Mutations of a minibinder against a Fic family protein from Actinotignum

A tryptophan, set on a helix beside two arginines, marked the site at which an 89-residue minibinder was modelled against a Fic family protein from Actinotignum. All structures and binding outcomes described here were computed, and none came from an assay.

Target sequence: MRRLNEFAVERWLARRGFYVRSRAGLRSCFQGAFGKMYGVELYPSPHEKAAKILLEVETQHPLFDGNKRLGALLCEALLNEFGFELMMNDDALADMCFAVAGGQLRDLAQITELLKENSRPEFVNNVHPALEAE

Starting binder sequence: SKSFVFSSARRKFIARFLRWFLSDAAASSSSSPSKDNIDEIYRAIDEWANADDESAEEVLEELEEKLEKHGGPDGGQLLRLLMDLIEDD

That tryptophan, target Trp12, formed a nonpolar surface with Ala72, Leu73 and Ala77, bordered by basic Arg15, Arg16 and Arg69 and by acidic Glu76, Glu85, Asp90 and Glu122. The binder engaged it through helix 1 (including positions 9 to 24) and helix 4 (including 77 to 86). Each trial mutated the incumbent, the best design up to that point.

Trial 1. In S8G+L81F, binder Ser8 had no stable contact, while Leu81 had lain against target Arg15 and Arg16 and made a backbone hydrogen bond to Trp12. The predicted affinity trailed the incumbent's by a wide margin. Phe81 lay instead on target Ala8, Val9, Trp12 and Leu73, and binder Asp84 lost its salt bridge to target Arg15. The ring may have fitted the leucine's place poorly, and glycine may have destabilized helix 1.

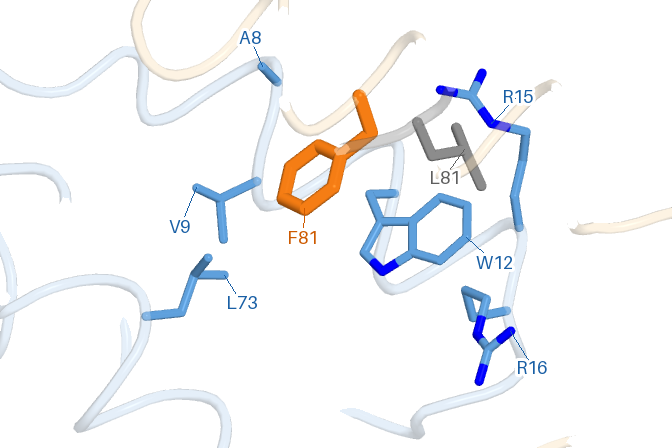
L81F, with the old side chain gray, the new one orange, and target Ala8, Val9, Trp12, Arg15, Arg16 and Leu73 blue. Only one of the repeated predictions is pictured each time, with dashes for its possible hydrogen bonds; the description keeps to bonds found in a majority of the models.

Trial 2. S7T+F13A changed binder Ser7, a loop residue grazing target Glu122 and Phe123, and Phe13, which covered target Leu73, Glu76 and Ala77. The computed effect on binding was unfavorable. Thr7 gained a hydrogen bond to target Glu122, but Ala13 reached only Glu76. The lost nonpolar cover probably outweighed the new bond.

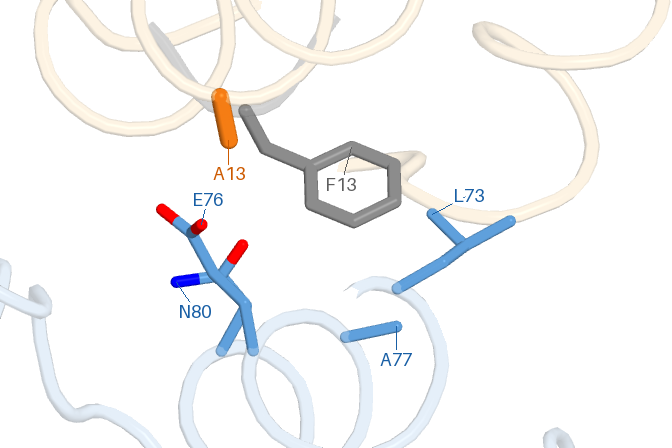
F13A beside target Leu73, Glu76, Ala77 and Asn80.

Trial 3. L81R+I86F+E87D replaced binder Leu81, beside the target's arginine pair; Ile86, on target Ala77 and Asn80; and loop residue Glu87, backbone-bonded to target Arg3. Predicted affinity fell sharply relative to the incumbent. Arg81 kept the leucine's partners, Phe86 left Asn80 and took over the Arg3 bond, and Asp87 made no lasting contact. A positive charge beside target Arg15 and Arg16 was a plausible liability.

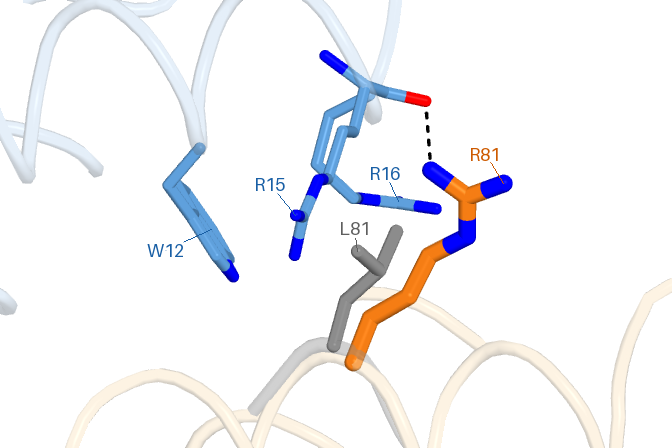
L81R with target Trp12, Arg15 and Arg16.

Trial 4. R19N+L81K+L85I altered binder Arg19, salt-bridged to target Asp90; Leu81, against target Arg15 and Arg16; and Leu85, on target Leu4, Trp12 and Leu73. For binding, the set was predicted to be highly detrimental. The variant could not be placed reliably, so its contacts were unknown. Removing a salt bridge and bringing lysine near two arginines could both have contributed.

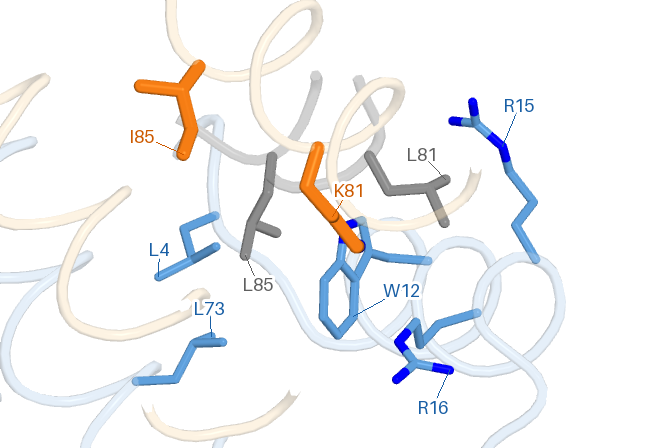
L81K+L85I, overlaid on the incumbent's pose, with target Leu4, Trp12, Arg15, Arg16 and Leu73.

Trial 5. In F21L+Q77W+L82Y, binder Phe21 had rested among target Trp12, Phe18, Arg69 and Leu73, while Gln77 had only brushed target Arg15, and Leu82 target Trp12 and Leu73. The computed binding call was much weakened relative to the incumbent. The binder shifted, Leu21 touched only target Arg16, and neither new aromatic residue held a contact. Nonpolar packing seemed to have been given up at position 21 with little in return.

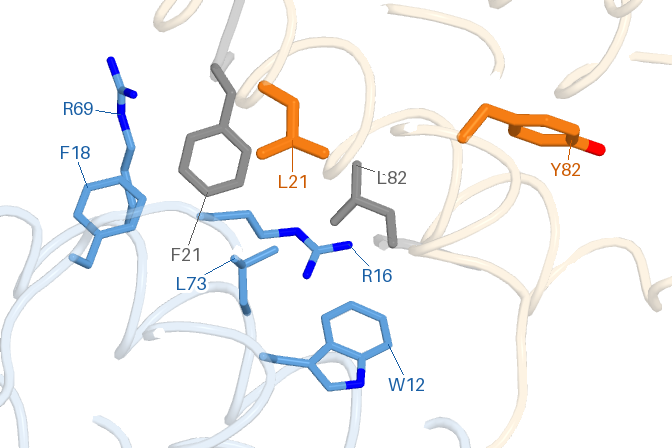
F21L+L82Y with target Trp12, Arg16, Phe18, Arg69 and Leu73.

Trial 6. R16K+L81V changed binder Leu81, at the basic edge, and binder Arg16, which salt-bridged target Glu76 and Asp90, hydrogen-bonded to the backbone of Met88 and Asn89, and leaned on Leu93. The prediction placed the variant far below the incumbent. No dependable binding geometry emerged. Lysine retained the charge but presumably could not reproduce the guanidinium group's spread of hydrogen bonds, while valine offered less reach than leucine.

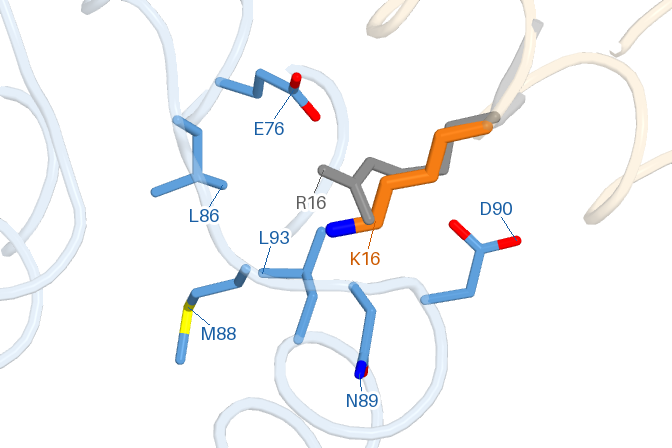
R16K, overlaid on the incumbent's pose, with target Glu76, Met88, Asn89, Asp90 and Leu93.

Trial 7. L81F+I86V+E87S mutated binder Leu81, Ile86 and Glu87, whose target partners included the arginine pair, Ala77 and Arg3, respectively. The expected affinity trailed that of the incumbent. Phe81 again left the arginines for target Trp12 and Leu73, and binder Leu85 lost its contact with that tryptophan. Val86 merely skimmed target Arg3, to which Ser87 kept the backbone bond. The ring may have displaced useful helix 4 packing.

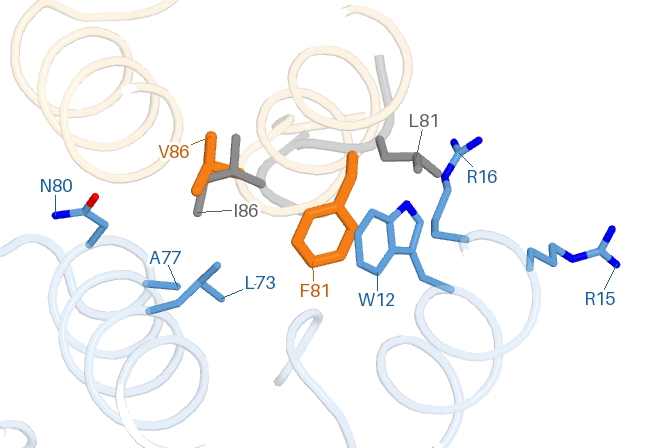
L81F+I86V with target Trp12, Arg15, Arg16, Leu73, Ala77 and Asn80.

Trial 8. F17H+L85V replaced binder Phe17, on target Ala72, Leu73 and Glu76, and Leu85, on target Leu4, Trp12 and Leu73. The predicted effect on binding was favorable, and both mutations were carried forward in a new incumbent. His17 still covered Ala72 and Leu73 and now hydrogen-bonded to Glu76. In a shifted pose, Val85 met target Val9 and bonded backbone to backbone with Asn5, while binder Trp20 gained target Asp90 and Leu93. A polar ring plausibly suited the boundary between nonpolar and acidic surface, although neither mutation was tested alone.

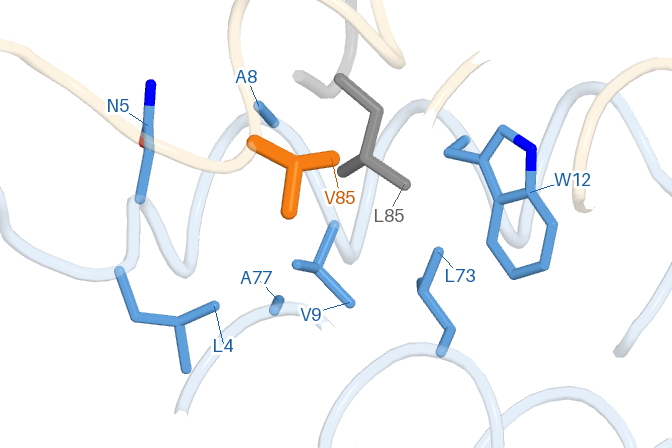
L85V with target Leu4, Asn5, Ala8, Val9, Trp12 and Leu73.

Trial 9. R10V+F13Q+I86M changed binder Arg10, now near the like-charged target Arg2; Phe13, on target Leu73, Glu76 and Ala77; and Ile86, on target Arg2, Ala77 and Asn80. Modelled affinity fell steeply. The binder moved, Val10 found no steady partner, and Met86 lay on target Glu76 and Ala77. Gln13 hydrogen-bonded to target Glu76 and Asn80 but left Leu73 and Ala77, suggesting that polar bonds were a poor substitute for nonpolar packing there.

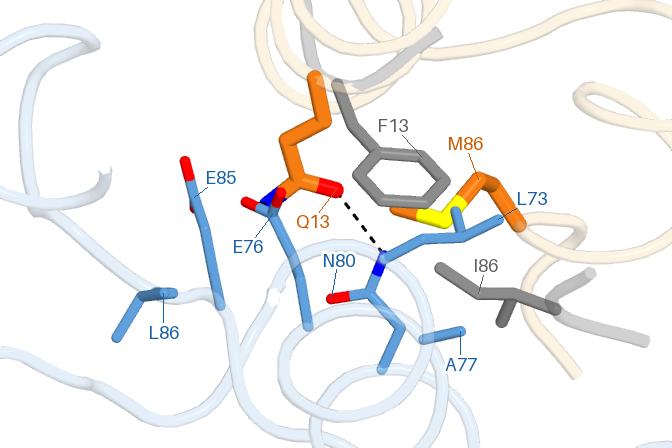
I86M+F13Q near target Leu73, Glu76, Ala77 and Asn80, with the old binder overlaid on the new pose.

Trial 10. In W20L+L78Y, binder Trp20 had spanned target Arg69, Ala72, Asp90 and Leu93, and Leu78 had touched target Arg15. As far as predicted binding went, the pair was detrimental. Leu20 scarcely reached Asp90, and Tyr78 lay against target Phe18. Leucine was probably too small to replace the broad indole ring.

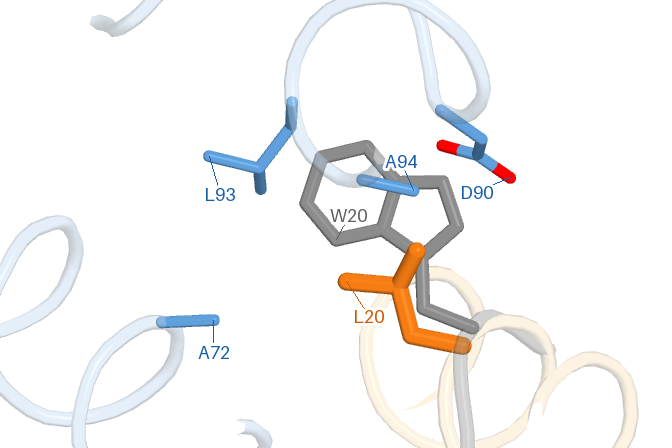
W20L near target Ala72, Asp90, Leu93 and Ala94, with the old binder overlaid on the new pose.

Trial 11. F13R+Q77D+L82M altered binder Phe13, over target Leu73, Glu76 and Ala77; Gln77, hydrogen-bonded to target Arg15; and Leu82, on target Trp12. The call was for greatly weakened predicted binding. In an altered pose, Arg13 bonded to target Asn80 but neither covered Leu73 nor salt-bridged Glu76. Asp77 lost the Arg15 bond, while Met82 touched both Trp12 and Leu73. Placing a charge on a partly nonpolar patch was a likely cost.

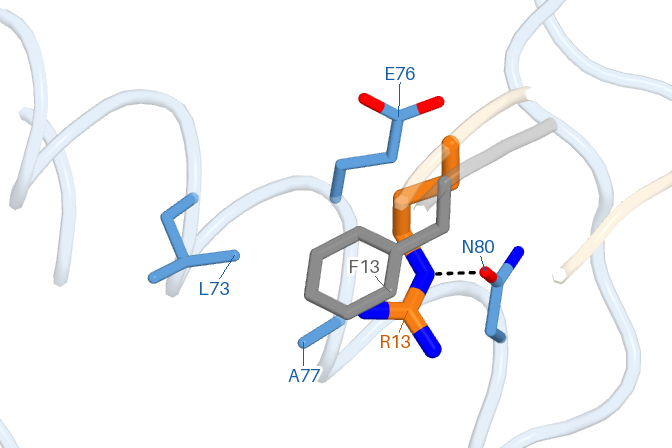
F13R beside target Leu73, Glu76, Ala77 and Asn80.

Trial 12. F21Y+I86V+D89Q changed binder Phe21, by now against target Arg16; Ile86, on target Arg2, Ala77 and Asn80; and terminal Asp89, backbone-bonded to target Met1. The prediction placed this variant above the incumbent, and all three mutations were retained. Tyr21 stayed on target Arg16, Val86 kept only Ala77, and Gln89 was free of lasting contact. Backbone bonds to target Arg3 and Asn5 disappeared, while binder Arg10 regained target Asn80 and Glu122. That exchange may have helped, since the mutated residues' own contacts did not explain the gain.

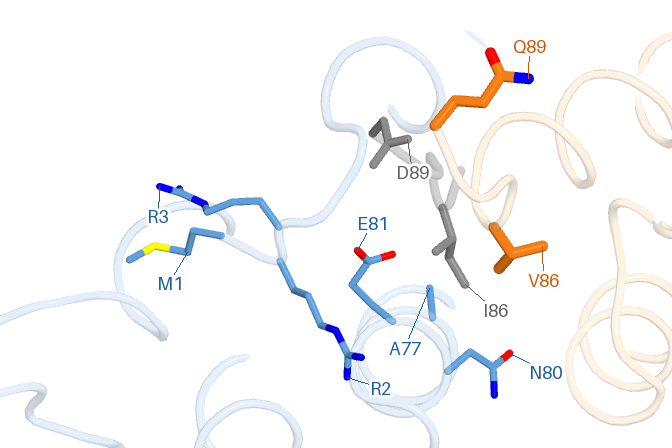
I86V+D89Q with target Met1, Arg2, Arg3, Ala77, Asn80 and Glu81.

Trial 13. R10Q+K12Q+D84L replaced binder Arg10 and Lys12, salt-bridged to target Glu122 and Glu85 respectively, and Asp84, backbone-bonded to target Asn5. The computed affinity lagged far behind the incumbent's. Neither glutamine held a contact, the binder repositioned, and Leu84 settled on target Trp12. Losing charge pairing along the acidic edge probably loosened the start of helix 1.

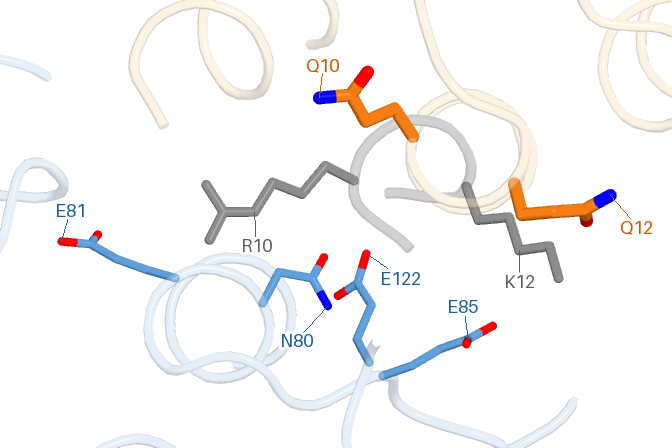
R10Q+K12Q with target Asn80, Glu81, Glu85 and Glu122.

Trial 14. F13E+L81N mutated binder Phe13, on target Leu73, Glu76 and Ala77, and Leu81, now on target Arg11, Trp12 and Arg15. The modelled effect on binding was strongly unfavorable. The binder's placement was too uncertain to assign contacts. Each of the two helices had lost a nonpolar side chain, and Glu13 may also have been repelled by target Glu76.

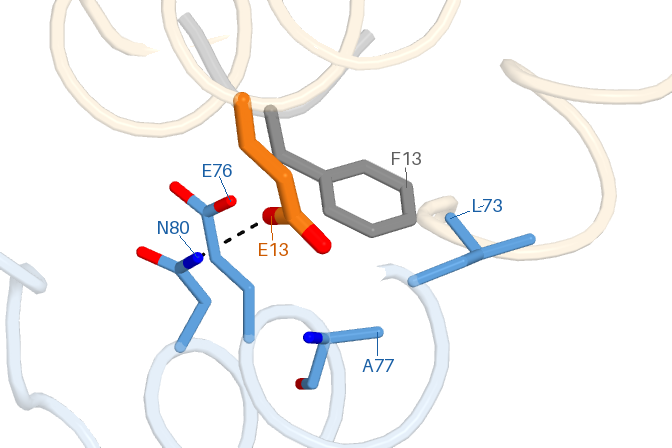
F13E beside target Leu73, Glu76, Ala77 and Asn80.

Trial 15. R16L+Y21Q+L78F changed binder Arg16, with its network around target Glu76 and Asp90; Tyr21, on target Arg16; and Leu78, on target Arg15 and Arg16. Predicted affinity dropped far below the incumbent's, and no trustworthy complex resulted. A leucine side chain could form none of the arginine's polar bonds, a likely cause, though not separable from the other two mutations.

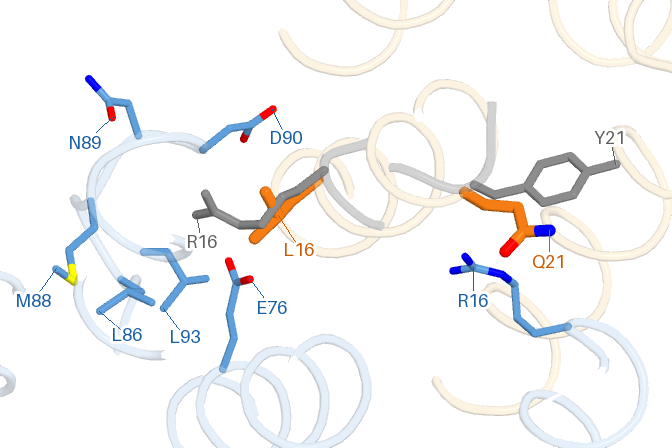
R16L+Y21Q, overlaid on the incumbent's pose, with target Arg16, Glu76, Met88, Asn89 and Asp90.

Trial 16. In F13N+L82F, binder Phe13 had covered target Leu73, Glu76 and Ala77, and Leu82 had touched target Trp12. For binding, the pair was computed to be severely detrimental. Phe82 kept the tryptophan contact, but Asn13 reached only target Glu76, to which binder His17 lost its hydrogen bond. Binder Arg10 also lost its salt bridge. The short polar residue at position 13 seemed the likelier cause.

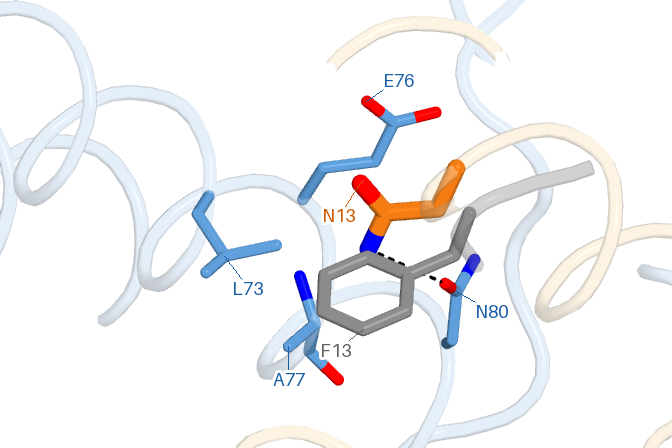
F13N beside target Leu73, Glu76, Ala77 and Asn80.

Trial 17. F13I+L78E replaced binder Phe13, on the same patch, and Leu78, against target Arg15 and Arg16. The predicted binding call was essentially unchanged, so the incumbent stayed. Ile13 rested on target Glu76 and Asn80, while Glu78 hydrogen-bonded to target Trp12 and salt-bridged target Arg16. Binder Leu82 and Val85 picked up target Leu73. Isoleucine may have been an adequate nonpolar substitute, or the glutamate's bonds may have offset a loss.

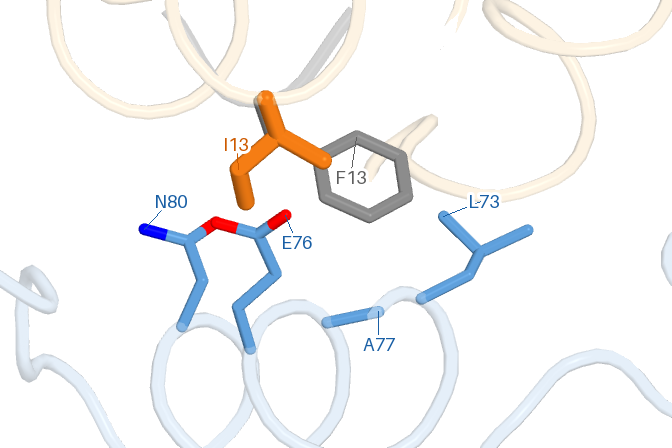
F13I beside target Leu73, Glu76, Ala77 and Asn80.

Trial 18. Y21F+L82R altered binder Tyr21, on target Arg16, and Leu82, on target Trp12. The computation put the variant far below the incumbent. The binder changed position, Phe21 moved to target Trp12 and Phe18, and Arg82 found no stable partner. Because earlier incumbents had carried Phe21, the charge introduced near the tryptophan and its neighboring arginines was the more probable cause.

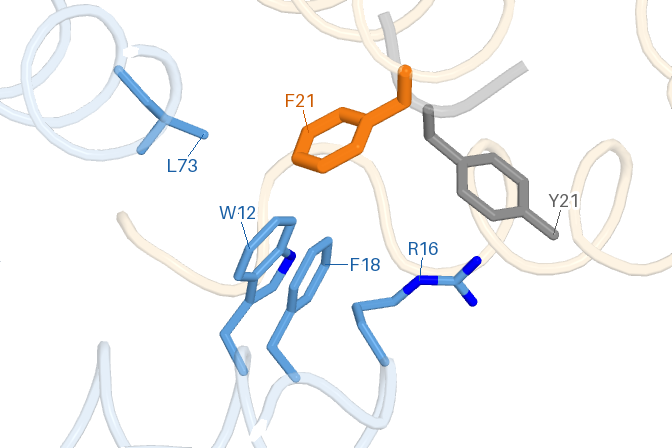
Y21F with target Trp12, Arg16, Phe18 and Leu73.

The best design overall came from trial 12 and carried F17H+F21Y+L85V+I86V+D89Q. It was predicted to bind better than the starting design, with a confidently modelled interface.

Final binder sequence: SKSFVFSSARRKFIARHLRWYLSDAAASSSSSPSKDNIDEIYRAIDEWANADDESAEEVLEELEEKLEKHGGPDGGQLLRLLMDVVEDQ

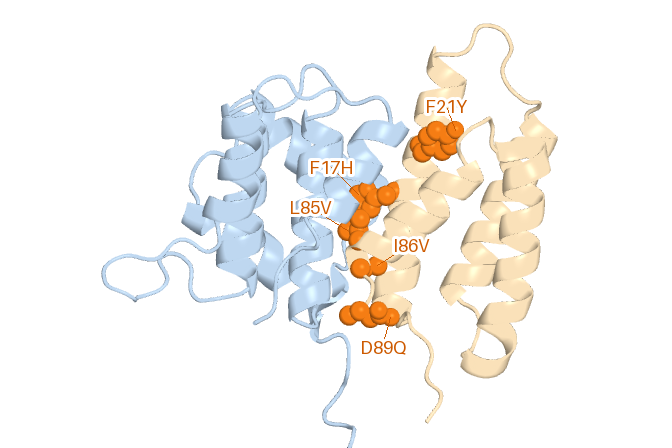
The final complex, with the target pale blue, the binder pale orange, and side chains differing from the start as orange spheres.

On binder helix 1, the predictions favored positive residues facing the acidic edge: Arg10 for target Glu122, Lys12 for target Glu85, Arg19 for target Asp90, and binder Arg16 between target Glu76, Asp90 and the nearby backbone. They also favored a bulky nonpolar residue at position 13 and a broad ring at 20. Histidine at 17, adopted together with valine at 85, combined packing with a hydrogen bond to target Glu76. Position 21 was aromatic in every incumbent, and binder Asp24 finally paired with target Arg16 and Arg69.

On helix 4, the predictions favored leucines at 81 and 82 around target Trp12, and accommodated valines at 85 and 86 against target Ala8, Val9 and Ala77. Glutamate at 78 remained a possible partner for the basic edge. They disfavored variants with small, polar or charged residues at 13, any tested replacement of binder Arg16 or Leu81, joint loss of the charges at 10 and 12, or positive charge at 81 or 82. Since every trial combined mutations, each of these preferences remained an inference.